# Recognizing a DUF2267 domain with a minibinder

A phenylalanine stands in the middle of the binding site on this DUF2267 domain-containing protein from the PVC group of bacteria. The surface around it is largely helical and mixes nonpolar side chains with polar and charged ones. Facing it is an 85-residue minibinder.

Target sequence: MQRTEVKVIETTVQKTNFWLKELSEHMGWSDQHLSYIALRAVLHALRDRLPIEVVAKLGAQLPMLIRGIYYEGWVPAHTPIKVHRLEDFLSLVANYLGNDLLFSEIAQLTKNVFIVMENHLTEGEIDHLKKVLPGPITSFFSP

Starting binder sequence: SLTPEEQKKREFVKQITKLMIELVPQTDNALWFFNVIEQTVKRYRPYMDPEAADEALRRVDEAIARKGTGDDARAILEYMLKSLE

This is the structural model for those sequences.
């Protein structure tokens, strides 16, 4: 008789790896650790920019392990950070990347994380994000 | 002639360049774009025509010195895109 591992834990690991592989394919990266860093940075920037109720709604639609990454280190009392311009949002992403290695790719990696989110989140949730984010930032979503 | 991997890197630089062209009108912070262009050229130089890479960097330095605008950033990016065709 086989001992069964907790399937929800296996599933969330598999979903997380799928998101990372998808991002790696878009970026042309062979190292999925870069995809993890990029995904984490963009999710943290979004979390800190969104109104708290929208942070919660987005979190509810993320796979469980990705939700854990998304909430890691969050200080809700500082949310939302007032960011309106494109370069200010990308600077926030850069701060979460933690070094200059991906600065040349900053806009492209942000766009590709938004594409991966579009591929996995409901159209209703994406439409909601578009309504609460500044126009320059929503330009990263597909038209 | 480029290897398949080098060709992929060159195509990726083309994608970055196209995206930056789309983003220039979204902001009035030209210096930010000049810095991104500079880092892009330095990082991806092995996959670019060396003379085009040097010219792009020269144009970036010149544009920064004269406090250039988004139009200058777009012009540099369009030059880079042409050189990557």
């Amino acid at each position: 008789m086989q001992r069964t591992e907790v399937k929800v834990i296996e599933t969330t690991v598999q979903k997380t790896n799928f998101w990372l592989k998808e991002l790696s394919e878009h970026m042309g990266w062979s190292d999925q650790h870069l995809s993890y860093i990029a995904l984490r940075a963009v999710l943290h920037a979004l979390r800190d920019r969104l109104p708290i109720e929208v942070v919660a709604k987005l979190g509810a639609q993320l796979p469980m392990l990705i939700r854990g990454i998304y909430y890691e280190g969050w200080v809700p009392a500082h949310t939302p950070i007032k960011v309106h311009r494109l370069e200010d949002f990308l600077s926030l992403v850069a701060n979460y990347l933690g070094n200059d290695l991906l600065f040349s790719e900053i806009a492209q990696l942000t766009k590709n994380v938004f594409i991966v989110m579009e591929n996995h989140l409901t159209e209703g949730e994406i439409d909601h994000l578009k309504k609460v984010l500044p126009g320059p930032i929503t330009s990263f979503f597909s038209p | 002639s480029l290897t398949p991997e080098e060709q992929k890197k060159r195509e990726f630089v083309k994608q970055i360049t196209k995206l930056m062209i789309e983003l220039v009108p979204q902001t009035d912070n030209a210096l930010w774009f000049f810095n991104v262009i500079e880092q892009t050229v330095k990082r991806y130089r092995p996959y670019m025509d060396p003379e085009a890479a040097d010219e792009a960097l020269r144009r970036v330095d010149e544009a920064i010195a004269r406090k250039g605008t988004g139009d200058d950033a777009r012009a540099i990016l369009e030059y880079m895109l042409k050189s990557l065709e």

The binder's first helix lays Phe12, Leu19, Leu23 and Gln26 along the target. In the following loop, Thr27 and Asn29 meet the target's Glu87. From the second helix, Val36 and Gln39 touch that phenylalanine, Phe103, while Arg43 and Tyr44 engage the target's Glu105.

All structures here are computed, and every binding outcome is inferred from them rather than measured. Each step makes one mutation in the current lead, the best binder up to that point.

## 1. Asn35 to Tyr

The predicted outcome for Asn35 to Tyr, relative to the starting design, is a gain. Asn35, in the second helix, only grazes the target's Phe103. The tyrosine makes no lasting contact with the target, and the binder's Gln39 loses its packing against Phe103, so the contacts do not explain the improvement. Tyr35 is carried forward in the current lead.

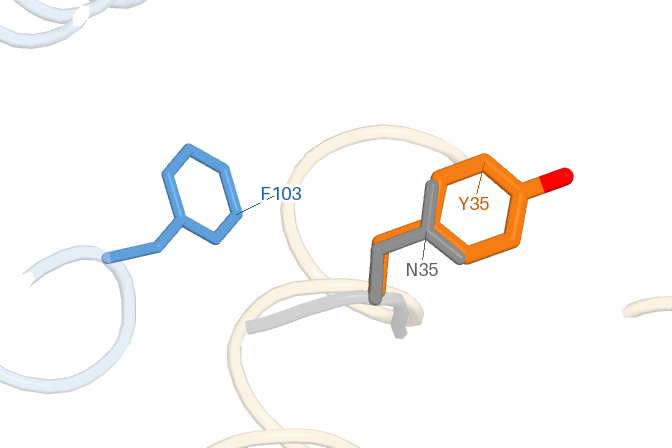
Asn35 to Tyr beside target Phe103, with the old side chain in gray, the new one in orange and target residues in blue. These views use one predicted model apiece and draw its polar contacts as dashes; the text goes by what most predictions agree on, which may be fewer bonds.

## 2. Phe12 to Met

Once Phe12 becomes Met, the binder is predicted to hold neither more nor less tightly. Phe12, in the first helix, rests against the target's Met27, Glu105 and Gln108. Methionine keeps Met27 and Gln108, while the binder's Ile16 picks up Glu105. A long, flexible nonpolar chain apparently substitutes for the ring. With nothing gained, Phe12 stays.

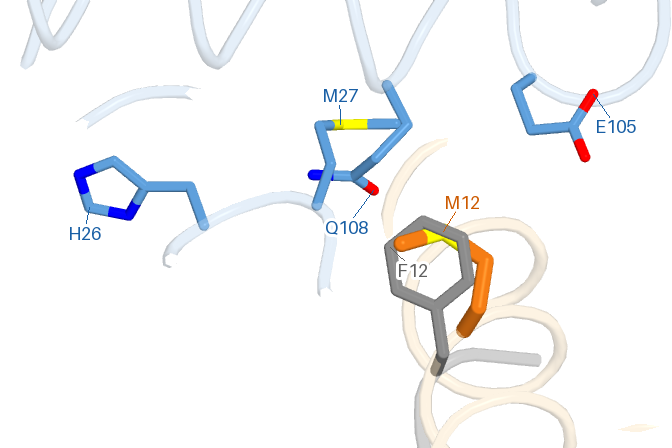
Phe12 to Met, with target His26, Met27, Glu105 and Gln108.

## 3. Leu19 to Arg

For the Leu19 to Arg variant, predicted binding deteriorates sharply. Leu19, further along the first helix, nestles against the target's Ala107, Gln108 and Lys111. With arginine, no reliable bound arrangement emerges. Its charge is probably hard to accommodate where leucine can cover an alanine and the hydrocarbon stems of longer side chains. Leu19 is retained.

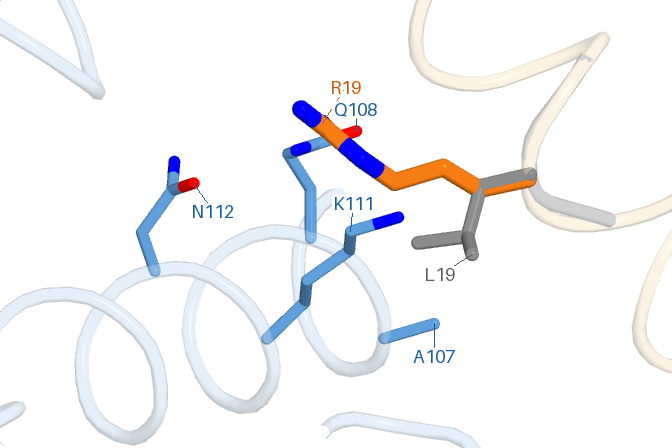
Leu19 to Arg, overlaid on the earlier design's pose, with target Ala107, Gln108, Lys111 and Asn112.

## 4. Asn29 to Arg

The Asn29 to Arg mutant is expected to bind far less avidly than the current lead. From the loop, Asn29 touches and hydrogen-bonds to the target's Glu87. Arginine might seem a natural partner for glutamate, yet the variant cannot be placed on the target with any certainty. Its length, or the nearby positive charge of target Arg85, may be the obstacle. The mutation is dropped.

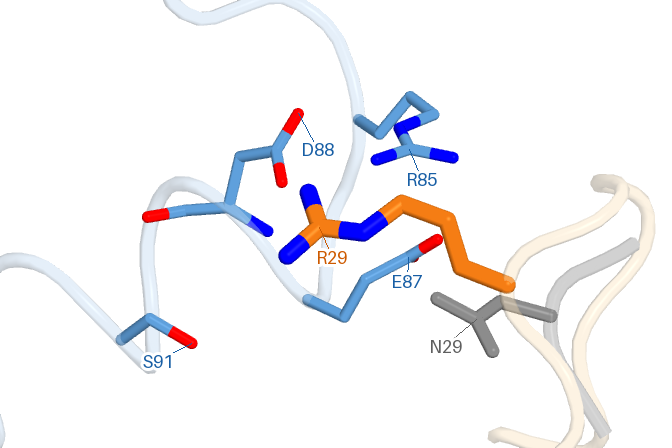
Asn29 to Arg, overlaid on the earlier design's pose, with target Arg85, Glu87, Asp88 and Ser91.

## 5. Gln26 to Asn

Gln26 to Asn leaves the binder weaker in the prediction. At the end of the first helix, both amides touch the target's Pro136. Nearby, the binder's Asn29 trades its side-chain hydrogen bond to target Glu87 for a backbone one, and its Ile16 reaches target Gln108. The shorter side chain may cover the proline less well. Gln26 remains in the current lead.

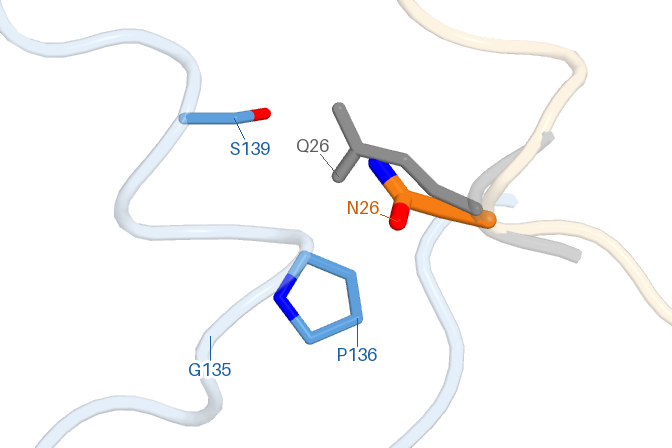
Gln26 to Asn, with target Gly135, Pro136 and Ser139.

## 6. Gln15 to Thr

Changing Gln15 to Thr brings a predicted loss of affinity. Either residue merely brushes the target's Gln108, and the binder's Gln39 regains contact with target Phe103, so the interface offers no clear cause. Threonine, branched close to the backbone, may simply suit the first helix less well. The change is not kept.

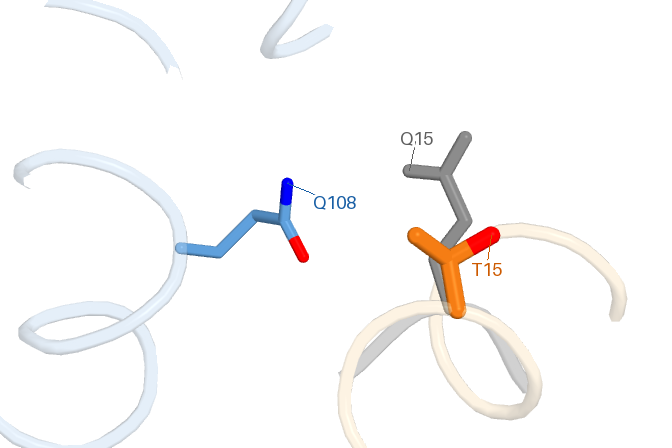
Gln15 to Thr, with target Gln108.

## 7. Leu19 to His

Against the current lead, the computed outcome for Leu19 to His is a large loss. Leucine's fit against target Ala107, Gln108 and Lys111 gives way to a complex with no dependable geometry. Histidine is shorter than arginine and mostly uncharged, which suggests that a flat, polar ring is enough to spoil this spot. Leu19 stays.

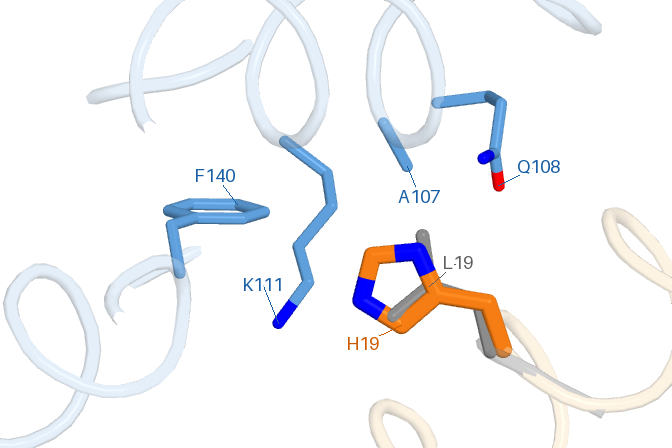
Leu19 to His, with target Ala107, Gln108, Lys111 and Phe140.

## 8. Phe12 to Ala

With Phe12 replaced by Ala, the binder becomes much weaker in the model. The methyl group maintains none of the ring's contacts with target Met27, Glu105 and Gln108. The binder's Ile16 meets Glu105 and its Gln39 meets Phe103, but its Trp32 slips off Phe103. Since methionine serves and alanine does not, the position appears to need nonpolar bulk. Phe12 is retained.

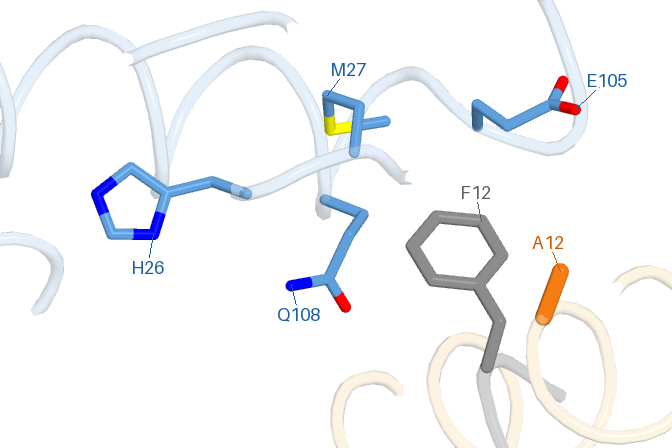
Phe12 to Ala, with target His26, Met27, Glu105 and Gln108.

## 9. Gln39 to Leu

For the Gln39 to Leu variant, binding probably deteriorates. In the second helix, Gln39 only skims the target's Phe103 and Ser104, whereas leucine settles against both. The binder also gains an Ile16 contact with target Gln108 and a Thr40 hydrogen bond to the Ser104 backbone. However, its Asn29 loses the hydrogen bond to target Glu87, and its Arg43 no longer lies against Glu105. Better local packing may come at the expense of the fit elsewhere. Gln39 stays.

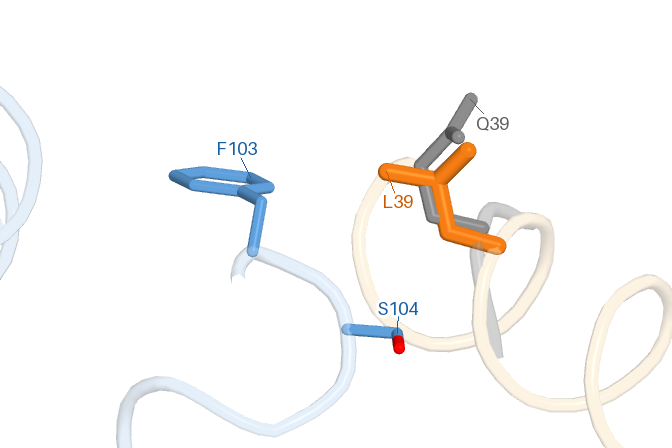
Gln39 to Leu, with target Phe103 and Ser104.

## 10. Leu19 to Glu

The Leu19 to Glu mutant should, by prediction, bind much less avidly than the current lead. Glutamate could in principle pair with the target's Lys111, but leucine's contacts there and with Ala107 and Gln108 are replaced by no credible binding mode. Positive, neutral polar and negative replacements all fare badly, pointing to a need for nonpolar surface. Leu19 is kept.

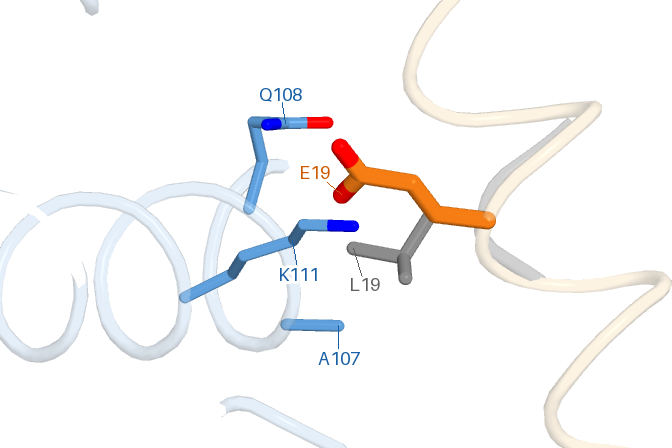
Leu19 to Glu, overlaid on the earlier design's pose, with target Ala107, Gln108 and Lys111.

## 11. Thr27 to Glu

Thr27 to Glu yields a far weaker predicted binder. In the loop, Thr27 sits against the target's Glu87 and hydrogen-bonds to it. The variant has no well-defined position on the target, plausibly because a hydrogen-bond donor has become a larger, negatively charged group facing another carboxylate. The current lead keeps Thr27.

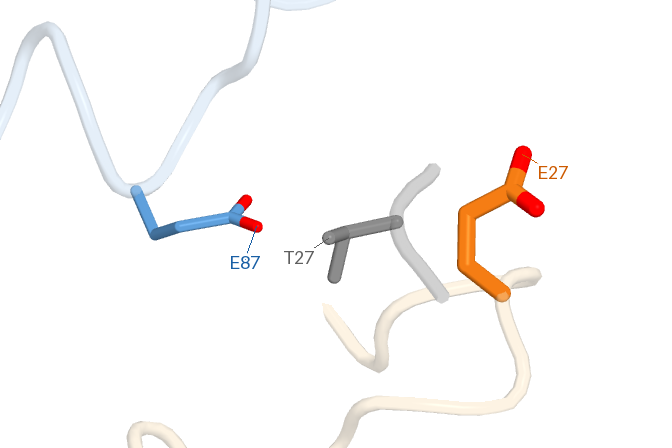
Thr27 to Glu, overlaid on the earlier design's pose, with target Glu87.

## 12. Tyr44 to Leu

The Tyr44 to Leu variant shows a large loss in predicted affinity. Tyr44, in the second helix, both leans on the target's Glu105 and hydrogen-bonds to it. Leucine is shorter, lacks a hydroxyl and finds no stable contact. The binder's Phe12 also leaves target Gln108, and its Trp32 leaves Phe103 and Ile106, suggesting that the tyrosine helps seat the wider interface. It is retained.

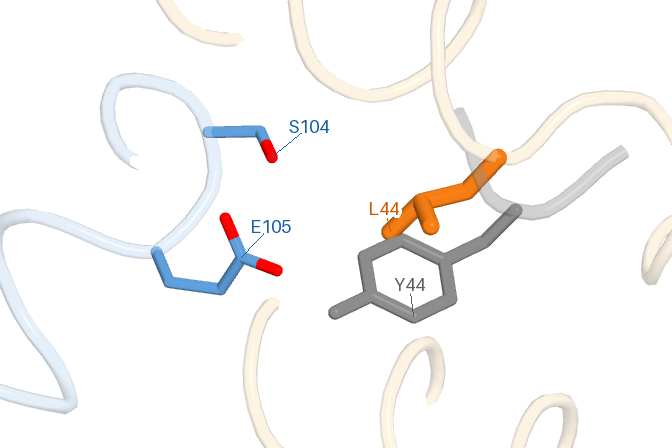
Tyr44 to Leu, with target Ser104 and Glu105.

## 13. Tyr44 to Lys

The modelled outcome for Tyr44 to Lys, compared with the current lead, is a severe loss. Lysine offers a charge complementary to target Glu105, but no trustworthy complex forms. Neither a nonpolar chain nor a positive one replaces tyrosine, so Glu105 seems to favor a rigid ring bearing a well-placed donor. Tyr44 stays.

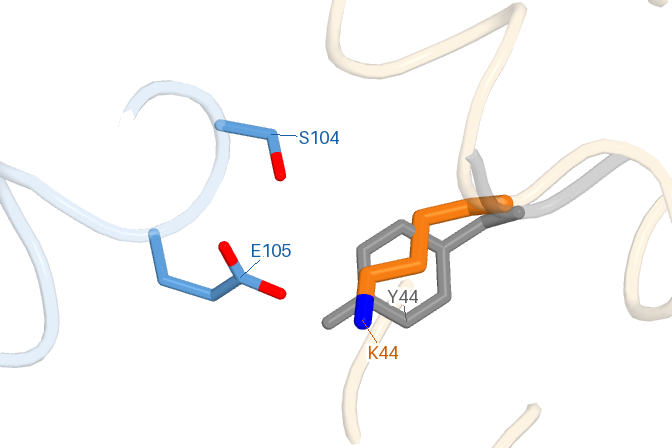
Tyr44 to Lys, overlaid on the earlier design's pose, with target Ser104 and Glu105.

## 14. Gln26 to Tyr

Once Gln26 to Tyr is introduced, the binder is predicted to be much tighter. Glutamine touches only the target's Pro136, while tyrosine spreads across Gly135, Pro136 and Ser139. Glycine and proline present a shallow surface that an aromatic face can cover well, a likely reason for the gain and consistent with the loss on shortening to asparagine.

The rest of the interface adjusts. The binder's Ile16, Met20 and Trp32 gain packing with target Gln108, Ser104 and Leu86, respectively. Its Phe12 and Arg43 give up packing with Glu105, and Trp32 with Ile106. Tyr26 joins Tyr35 in the current lead.

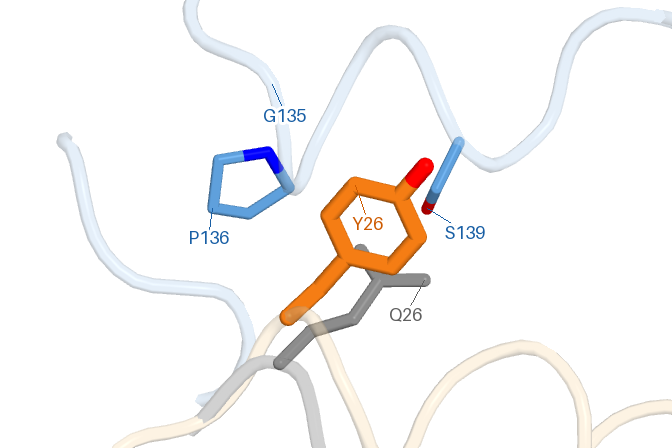
Gln26 to Tyr, with target Gly135, Pro136 and Ser139.

## 15. Leu23 to Tyr

For the Leu23 to Tyr variant, computed binding deteriorates greatly. Leu23, in the first helix, fits against the target's Leu86 and Phe140. Tyrosine keeps both and extends to Ser139, but the binder's Trp32 loses Leu86. The larger, more polar side chain probably crowds a nonpolar patch that leucine already fills. Leu23 is kept.

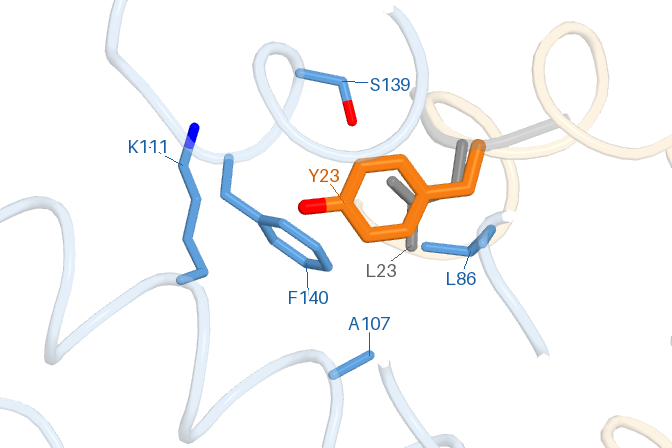
Leu23 to Tyr, with target Leu86, Ala107, Lys111, Ser139 and Phe140.

## 16. Asn29 to Ser

The Asn29 to Ser mutant is expected to bind about as well as the current lead. Serine makes only glancing contact with target Glu87 and gives up asparagine's hydrogen bond. That bond thus appears dispensable, and the earlier loss with arginine more likely reflects its bulk or charge. Asn29 stays.

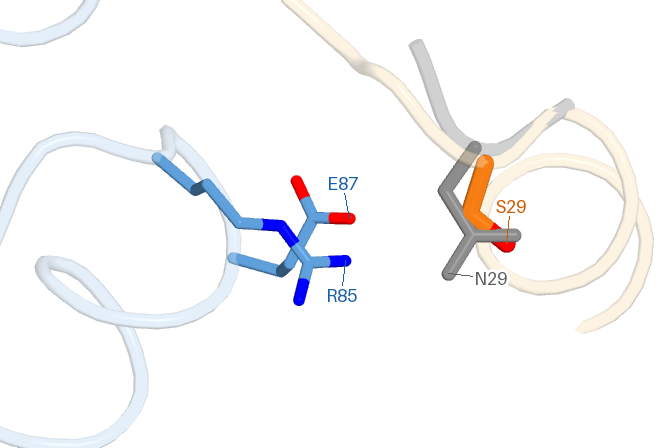
Asn29 to Ser, with target Arg85 and Glu87.

## 17. Tyr26 to Phe

Tyr26 to Phe leaves an about equally good binder in the prediction. Phenylalanine covers target Gly135, Pro136 and Ser139 just as tyrosine does. Because only the hydroxyl is removed, the ring appears to supply the benefit. Tyr26 is retained.

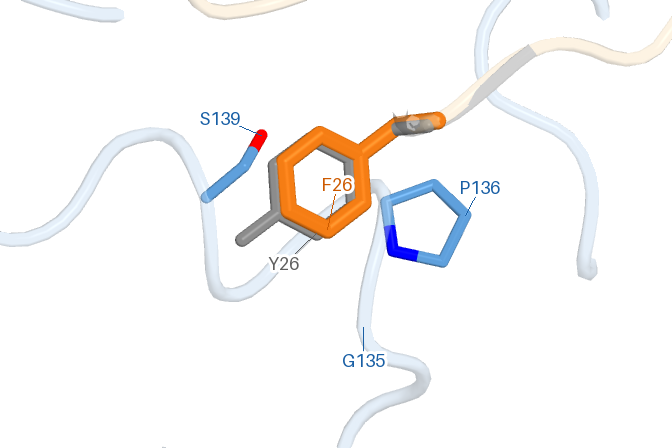
Tyr26 to Phe, with target Gly135, Pro136 and Ser139.

## The resulting design

The best design overall is the one from step 14, combining Asn35 to Tyr with Gln26 to Tyr. It is predicted to bind far better than the starting design, through a well-defined interface.

Final binder sequence: SLTPEEQKKREFVKQITKLMIELVPYTDNALWFFYVIEQTVKRYRPYMDPEAADEALRRVDEAIARKGTGDDARAILEYMLKSLE

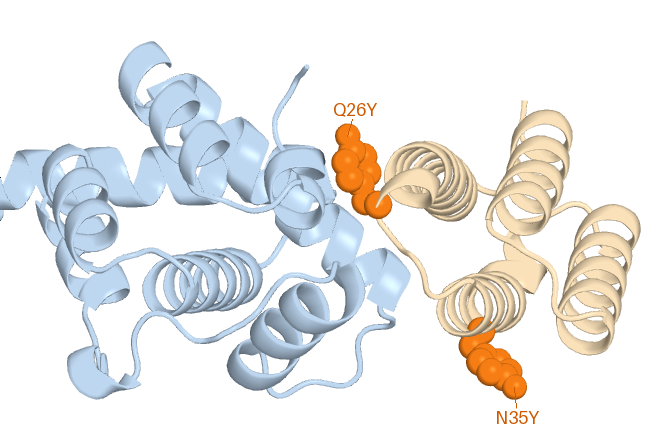
The whole final complex, with the target in pale blue, the binder in pale orange and the side chains that differ from the start as orange spheres.

## What this target wants

Along the binder's first helix, the predictions favor nonpolar side chains sized to their sites. Position 12 needs bulk, either Phe or Met, against target Met27 and Gln108. Leucine suits position 19 against target Ala107, Gln108 and Lys111, and position 23 against Leu86 and Phe140. Position 26 does best with an aromatic ring, Tyr or Phe, over target Gly135, Pro136 and Ser139.

At the target's glutamates, the predictions favor neutral hydrogen-bond donors: the binder's Thr27 for Glu87 and Tyr44 for Glu105, with a small polar residue, Asn or Ser, at position 29. The binder's Trp32 and Val36 cover target Phe103, and its Arg43 forms a salt bridge with Glu105, though none of these is varied. Tyr35 is favored for reasons the contacts leave unclear.

The predictions disfavor polar or charged residues at binder position 19, smaller side chains such as Ala12 and Asn26, tyrosine at 23, and an acid at 27. Thr15, Leu39 and Leu44 also lower predicted affinity. An opposite charge nearby is no assurance of a better fit, as Glu19, Arg29 and Lys44 show. The largest predicted gain comes from laying an aromatic ring over the target's glycine and proline while keeping the binder's leucines and hydrogen-bonding anchors in place.